# An antibody Fv against an Adlercreutzia CdiA nuclease domain protein

The target was a tRNA nuclease CdiA C-terminal domain-containing protein from Adlercreutzia.

Target sequence: MKSKGVIIIEPGVDVWPHEERTAEALAASGMTVRFLRRQEGDHIRTPDVVVDGERWEMKSPQSSDMDKVRKTLRSALGQSRNIIFDSRRIKGVPDFKIERELRKQAEAIRQIRRLVFVNKKREVIDIK

Starting Fv, numbered sequentially along each chain: VH: QVQLQQSGPGLVKPSGTLSLTCAVSGASIISDDYWSWVRQSPGRGLEWIGGISGSGRTHYSPSLKSRVTMSVDQPKNQFSLHLTSVTAADTAVYYCARVESDYLYWGQGTLVTVSS VL: DIQLTQSPSSLSVSVGDRVTITCRASQAIGDELAWYQQKPGKAPKLLLYAASNLESGVPSRFSGSGSGTDFTLTISSLQPEDFATYYCQHSSARWFFGGGTKVEIK

In silico complex, binder last:
Amino acid sequence: MKSKGVIIIEPGVDVWPHEERTAEALAASGMTVRFLRRQEGDHIRTPDVVVDGERWEMKSPQSSDMDKVRKTLRSALGQSRNIIFDSRRIKGVPDFKIERELRKQAEAIRQIRRLVFVNKKREVIDIK
Amino acid sequence: QVQLQQSGPGLVKPSGTLSLTCAVSGASIISDDYWSWVRQSPGRGLEWIGGISGSGRTHYSPSLKSRVTMSVDQPKNQFSLHLTSVTAADTAVYYCARVESDYLYWGQGTLVTVSS
Amino acid sequence: DIQLTQSPSSLSVSVGDRVTITCRASQAIGDELAWYQQKPGKAPKLLLYAASNLESGVPSRFSGSGSGTDFTLTISSLQPEDFATYYCQHSSARWFFGGGTKVEIK
Repeated sequence: MKSKGVIIIEPGVDVWPHEERTAEALAASGMTVRFLRRQEGDHIRTPDVVVDGERWEMKSPQSSDMDKVRKTLRSALGQSRNIIFDSRRIKGVPDFKIERELRKQAEAIRQIRRLVFVNKKREVIDIK
Repeated sequence: QVQLQQSGPGLVKPSGTLSLTCAVSGASIISDDYWSWVRQSPGRGLEWIGGISGSGRTHYSPSLKSRVTMSVDQPKNQFSLHLTSVTAADTAVYYCARVESDYLYWGQGTLVTVSS
Repeated sequence: DIQLTQSPSSLSVSVGDRVTITCRASQAIGDELAWYQQKPGKAPKLLLYAASNLESGVPSRFSGSGSGTDFTLTISSLQPEDFATYYCQHSSARWFFGGGTKVEIK
């Protein structure tokens, strides 16, 4: 039986709705998600995130193009080897195709230490 | 298919409270969707007011945050907007919307006029 | 905060014309841009998402392009039913819309 996790937002951190929904799924699965202040000069608008004491990069792309999954994971590696990928904002592509592509890319991209998939049913799936 | 039906008074006195309700059919309001209000006026165009998640968390436009509250009525499958201390500048067409994948699917709109 | 600047604010055009509407973001937003079409007396409807993907049922004469700060909506051959106002929106930021572009048929 899993205990519910928590979401912790440091003072002054502006968390966008889609980021909060990803964190809600992770917390429901038992994780503690902490949002930290964003680094100045960062071109990427995702907040700095700590999950269970480790830094993670959260990605929630909107494109329906599966070719962009690899690009999204590569971009995330610039910030952390621990990656959360949420499919909620990908229209018209079923989760089984997205999960298959994520597993393919996790195997191909050895630099990824951990990859967690949050699907459209808000399930938290360990890919790597 | 999800349908949104708006209700509430079309006329509000200055300094009063604007109150609108959006009834949802074809989906549960407490599902994992996000529910939003947007208004449209000639002077401001489209302006996002705020939203409420299935877990009850709210997010409000910074310019309206001090005057706005939103709530969910789970038994009635509805969500509501309250905007206090209204002035003529709050005259607008108010839309509720379902937010799916961060895209808006809009209700029919309600003209609310703030006038003595 | 992200500002979205649409241009032009209005167009007067003829059936069959190629129409181009631009949206500029005050900072880079990747491809997180949606376009909405609003006909008079009606609520806006989603037209394009993720800068270039067409919503279901949208005719192929509509297309979108751009990434980062500069985005374009194109209608390759305007039809009479395309008379409307078009809005861009940063689809990850809940309160940022462009000012709109009204397309009027001559």

All structures and binding changes here were computed predictions, and none was measured.

## The heavy-chain loops and the basic patch at target R88

The first mutant carried heavy-chain D32S in CDR-H1. The aspartate had formed a salt bridge and a backbone hydrogen bond with target R88 and rested against R122. Predicted binding was essentially unchanged, and the starting design remained the running best. The serine hydrogen-bonded to target R122, which may have offset the lost charge pair.

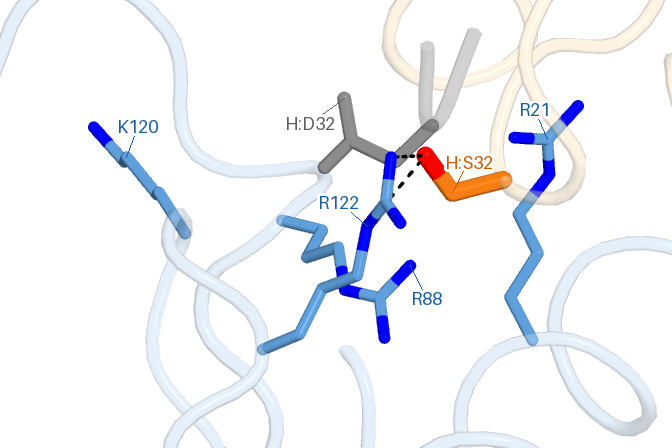
Heavy-chain D32S near target R21, R88, K120 and R122, with the old side chain gray, the new one orange and target residues blue. The close-ups each come from a single predicted structure, whose polar contacts are dashed; the text counts only contacts that most of the models share.

Heavy-chain H59R came with light-chain W95G. The CDR-H2 histidine had lain against target P17 and hydrogen-bonded to E20, while the tryptophan had no lasting contact. The pair was predicted to strengthen binding and became the running best. The arginine stayed on target P17 and formed a salt bridge with E20; light-chain A93 also reached P17, and heavy-chain Y103 reached target Q62. Charge pairing was a plausible cause, although removing the tryptophan could also have let the loops settle.

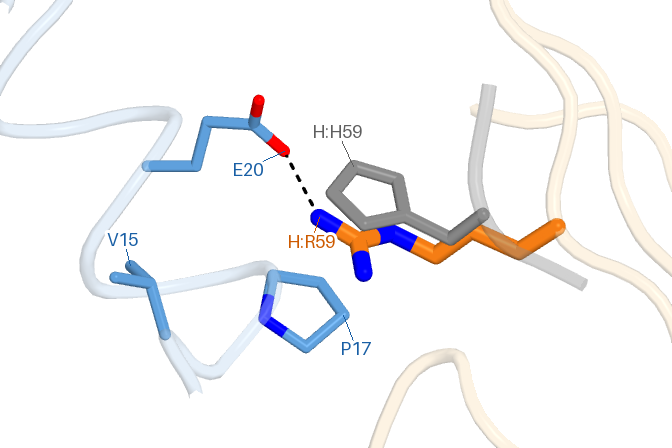
Heavy-chain H59R beside target V15, P17 and E20.

Next came heavy-chain D32E and Y103G. The aspartate had paired with target R88 and R122, and the CDR-H3 tyrosine had leaned on target Q62 and K91. This mutant underperformed badly in silico and was dropped. It could not be placed reliably on the target. Glycine may have left CDR-H3 too flexible, or the longer acid may have fitted poorly.

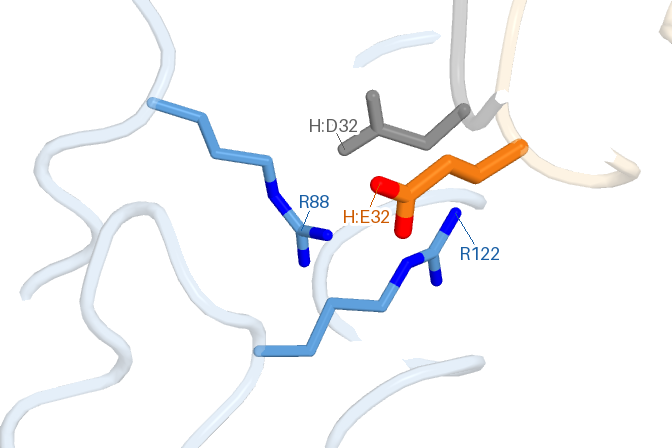
Heavy-chain D32E, overlaid on the earlier design's pose, with target R88 and R122.

Heavy-chain S101R was combined with light-chain D31N. The CDR-H3 serine had hydrogen-bonded to the backbone of target R88 and touched R89; the CDR-L1 aspartate had paired with target K68. Together they were expected to reduce affinity sharply and were discarded. The arginine retained the serine's contacts and added a backbone hydrogen bond to target Q62, but the asparagine only grazed Q62 and S63. Adding a positive charge and removing a negative one probably suited this basic surface poorly.

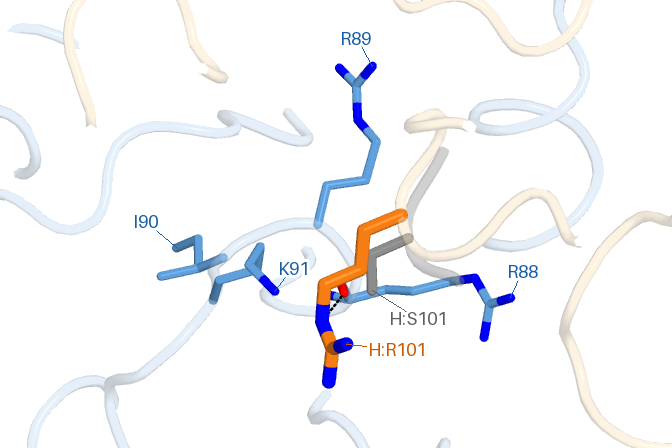
Heavy-chain S101R among target R88, R89, I90 and K91.

Light-chain D31N then appeared with heavy-chain R59S, changing the partners of target K68 and of target P17 and E20, respectively. Binding was predicted to weaken greatly, so the running best stood. No dependable binding arrangement emerged. Neither new residue could form a salt bridge, a likely cost, though the two effects could not be separated.

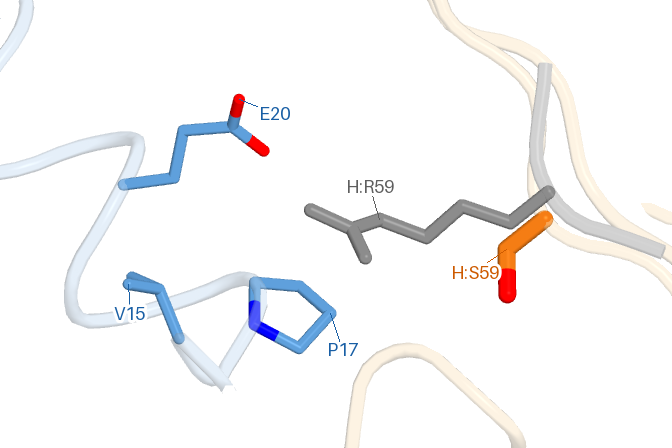
Heavy-chain R59S, overlaid on the earlier design's pose, with target V15, P17 and E20.

## Around target W16 and R89

Light-chain S92F replaced a CDR-L3 serine that sat against target W16. It was expected to reduce affinity and was not kept. The phenylalanine still touched target W16, but heavy-chain D102 lost a salt bridge with target R21, while heavy-chain D32 and D33 gained backbone hydrogen bonds. These distant changes suggested that the bulky ring had shifted the fit.

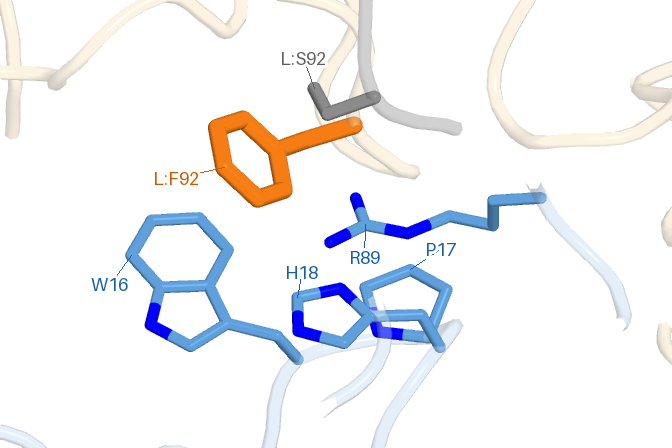
Light-chain S92F near target W16, P17, H18 and R89.

Heavy-chain S101Y returned to the serine that touched target R89 and the backbone of R88. This single mutation was predicted to strengthen binding and joined the running best. The tyrosine packed against target R89, I90 and K91, and its backbone hydrogen-bonded to Q62. An uncharged ring can cover the hydrocarbon stems of arginine and lysine without repelling their tips, which probably suited this loop.

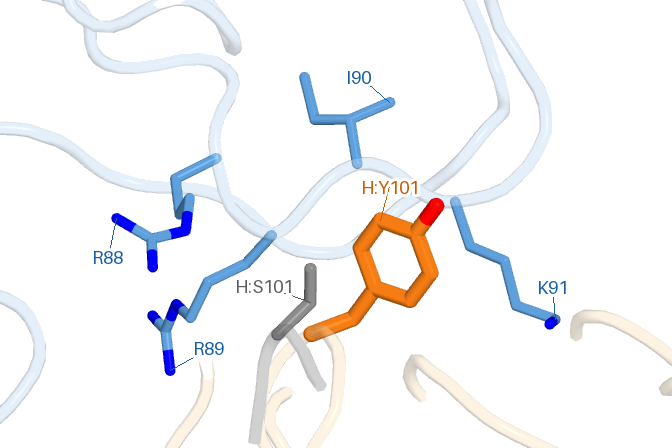
Heavy-chain S101Y among target R88, R89, I90 and K91.

Light-chain H90I altered another CDR-L3 residue lying against target W16. The mutant underperformed in silico and was set aside. The isoleucine made no persistent contact, and light-chain N53 lost its hydrogen bond to the backbone of target S64. The flat histidine ring presumably met the tryptophan better than a branched side chain could.

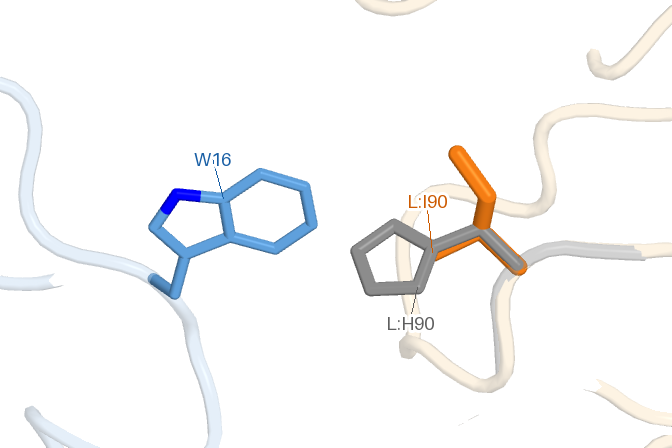
Light-chain H90I beside target W16.

## The target's E20 helix and Q62 loop

Heavy-chain S53R changed a CDR-H2 serine that had no regular contact with the target. It was expected to enhance affinity and was carried forward. The arginine formed salt bridges with target E20 and E24, and heavy-chain Y34 gained a hydrogen bond to E20, although heavy-chain R57 let go of E24. These glutamates lay one helical turn apart, so a long positive side chain seemed well suited to spanning them.

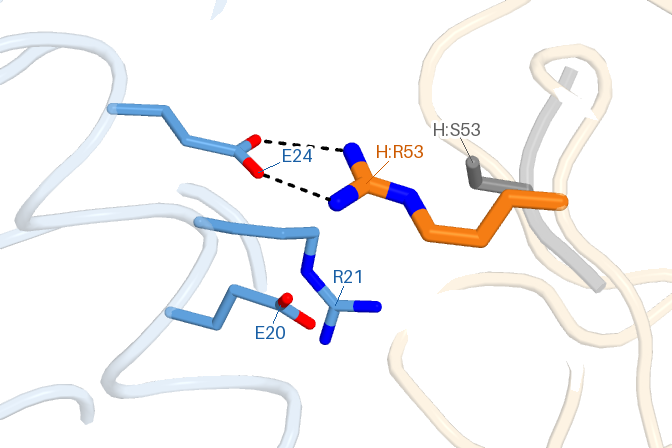
Heavy-chain S53R facing target E20, R21 and E24.

Heavy-chain Y103M accompanied light-chain E32D. The tyrosine had rested on target Q62, and the CDR-L1 glutamate had paired with target R89. The mutant outperformed the running best in silico and replaced it. The aspartate kept the salt bridge and also packed against target Q62, which the methionine only brushed, and light-chain N53 gained a hydrogen bond to target S63. Slimmer side chains may have let this loop sit closer, but neither mutation could be credited alone.

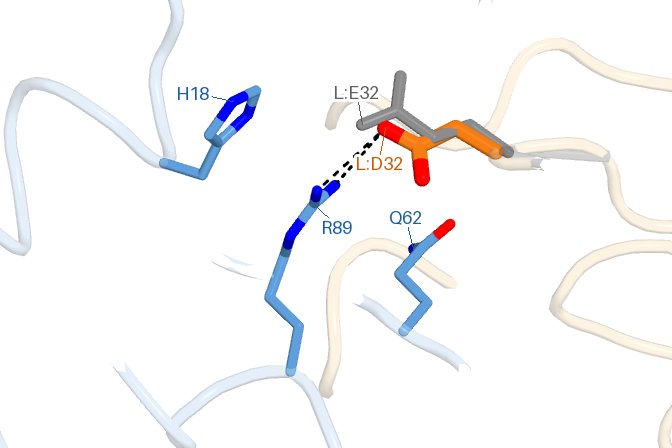
Light-chain E32D near target H18, Q62 and R89.

Heavy-chain D33F was paired with light-chain N53G. The aspartate had only skimmed target R21 and R88, whereas the CDR-L2 asparagine had hydrogen-bonded to target S63 and the backbone of S64. The combination was predicted to weaken binding and was rejected. Neither replacement held a contact, and light-chain Y49 slipped off target S64. Losing the asparagine's hydrogen bonds was one likely cost; exchanging an acid for a ring near arginines was another.

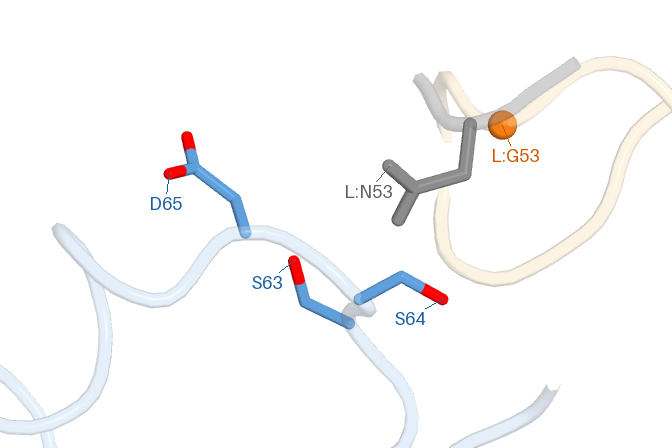
Light-chain N53G beside target S63, S64 and D65.

Light-chain D32G removed the side chain that touched target Q62 and paired with R89. Affinity was expected to fall, and the aspartate stayed. Glycine scarcely reached target Q62, and light-chain Y49 again left target S64. Since glutamate and aspartate had both paired with target R89, the missing charge probably mattered.

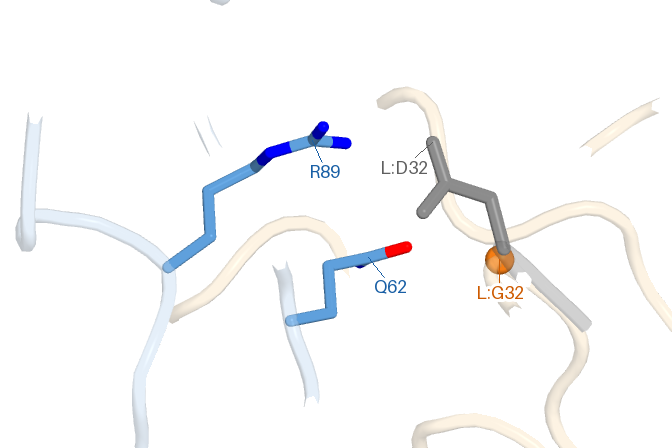
Light-chain D32G with target Q62 and R89.

## Contacts across both chains

Heavy-chain Y34R came with light-chain N53R. The CDR-H1 tyrosine had packed against target P17 and R21 and hydrogen-bonded to E20, while the asparagine had held target S63 and S64. This mutant was predicted to weaken binding severely and went no further. Its position on the target was uncertain. The arginines may have been repelled by target R21 and K68, besides displacing useful contacts.

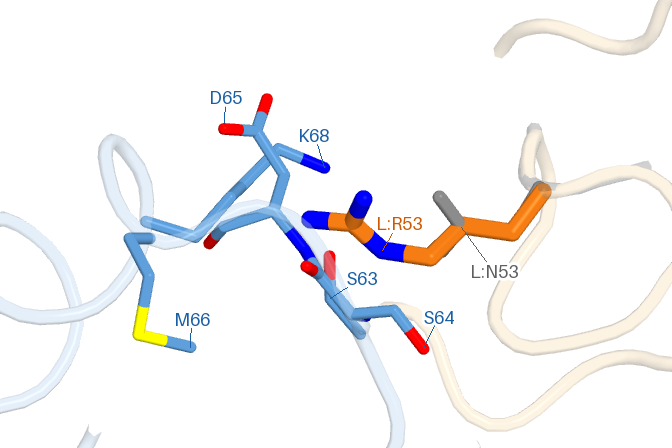
Light-chain N53R, overlaid on the earlier design's pose, with target S63, S64, D65, M66 and K68.

Heavy-chain Y34K changed the same tyrosine, this time with heavy-chain Y105R at a CDR-H3 residue that had hydrogen-bonded to target K91. The pair underperformed in silico and was not retained. The lysine sat close to the like charge of target R21, the arginine found no stable partner, and heavy-chain R59 lost its packing on target P17. Both sites apparently suited a neutral ring better than a cation, though neither was tested alone.

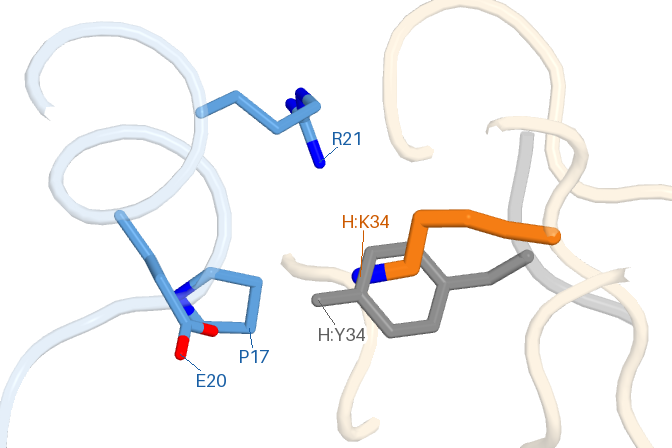
Heavy-chain Y34K near target P17, E20 and R21.

Light-chain I29L exchanged a CDR-L1 residue with no sustained target contact. Expected affinity hardly moved, and the running best was unchanged. Leucine likewise stayed off the target, so this conservative swap probably had little to disturb.

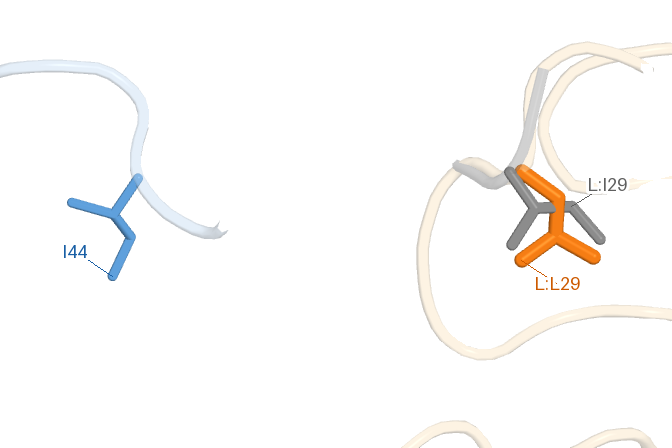
Light-chain I29L with target I44.

Heavy-chain R57K was tested with light-chain S91T. The arginine had paired with target E20, and the CDR-L3 serine had hydrogen-bonded to target Q62 and R89. The mutant performed about as well as the running best in silico and was not adopted. Lysine kept the salt bridge and threonine still bonded to both partners, so preserving the charge and the hydroxyl seemed sufficient.

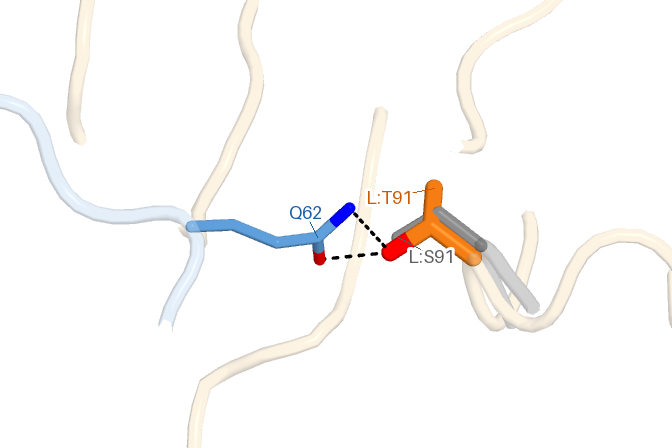
Light-chain S91T beside target Q62.

Heavy-chain R53S and Y101G changed the arginine spanning target E20 and E24 and the tyrosine covering target R89, I90 and K91. They were predicted to weaken binding and were not kept. The serine lost touch with the target, and the glycine retained only the backbone hydrogen bond to target Q62. This agreed with the earlier single mutants, in which each larger side chain had helped.

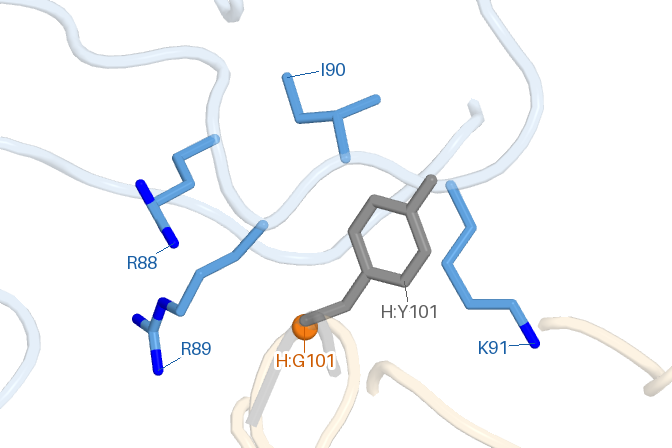
Heavy-chain Y101G among target R88, R89, I90 and K91.

## The whole interface

The overall best carried heavy-chain S53R, H59R, S101Y and Y103M with light-chain E32D and W95G. It far outperformed the starting design in silico, and its interface was predicted with confidence.

Final Fv: VH: QVQLQQSGPGLVKPSGTLSLTCAVSGASIISDDYWSWVRQSPGRGLEWIGGIRGSGRTRYSPSLKSRVTMSVDQPKNQFSLHLTSVTAADTAVYYCARVEYDMLYWGQGTLVTVSS VL: DIQLTQSPSSLSVSVGDRVTITCRASQAIGDDLAWYQQKPGKAPKLLLYAASNLESGVPSRFSGSGSGTDFTLTISSLQPEDFATYYCQHSSARGFFGGGTKVEIK

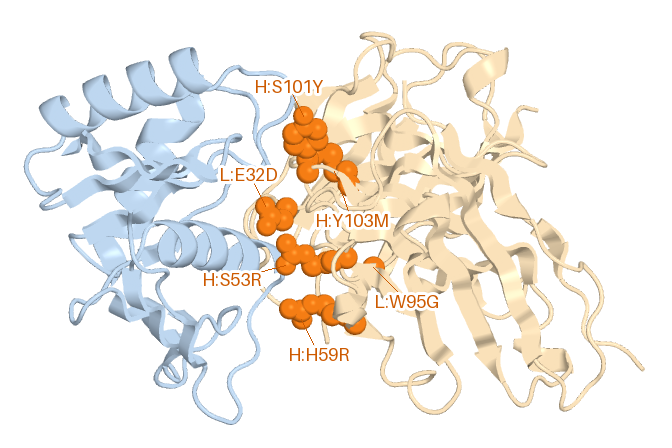
The final complex, with the target pale blue, the binder pale orange and side chains that differ from the start as orange spheres.

The predictions favored long positive side chains facing target E20 and E24: arginine at heavy-chain 53 and 59, and arginine or lysine at 57. The target's basic residues called for acids or neutral rings, with aspartate at light-chain 32 for R89 and tyrosine at heavy-chain 101 across R89, I90 and K91. Around target W16, light-chain H90 and a small residue at 92 were preferred.

Evidence from paired mutations, and therefore less certain, supported keeping light-chain D31 for target K68, light-chain N53 for target S63 and S64, and heavy-chain Y34 and Y105. The predictions argued against adding positive charge at heavy-chain 34, 101 or 105 or light-chain 53, against bulk at light-chain 92, and against trimming contacting side chains to glycine.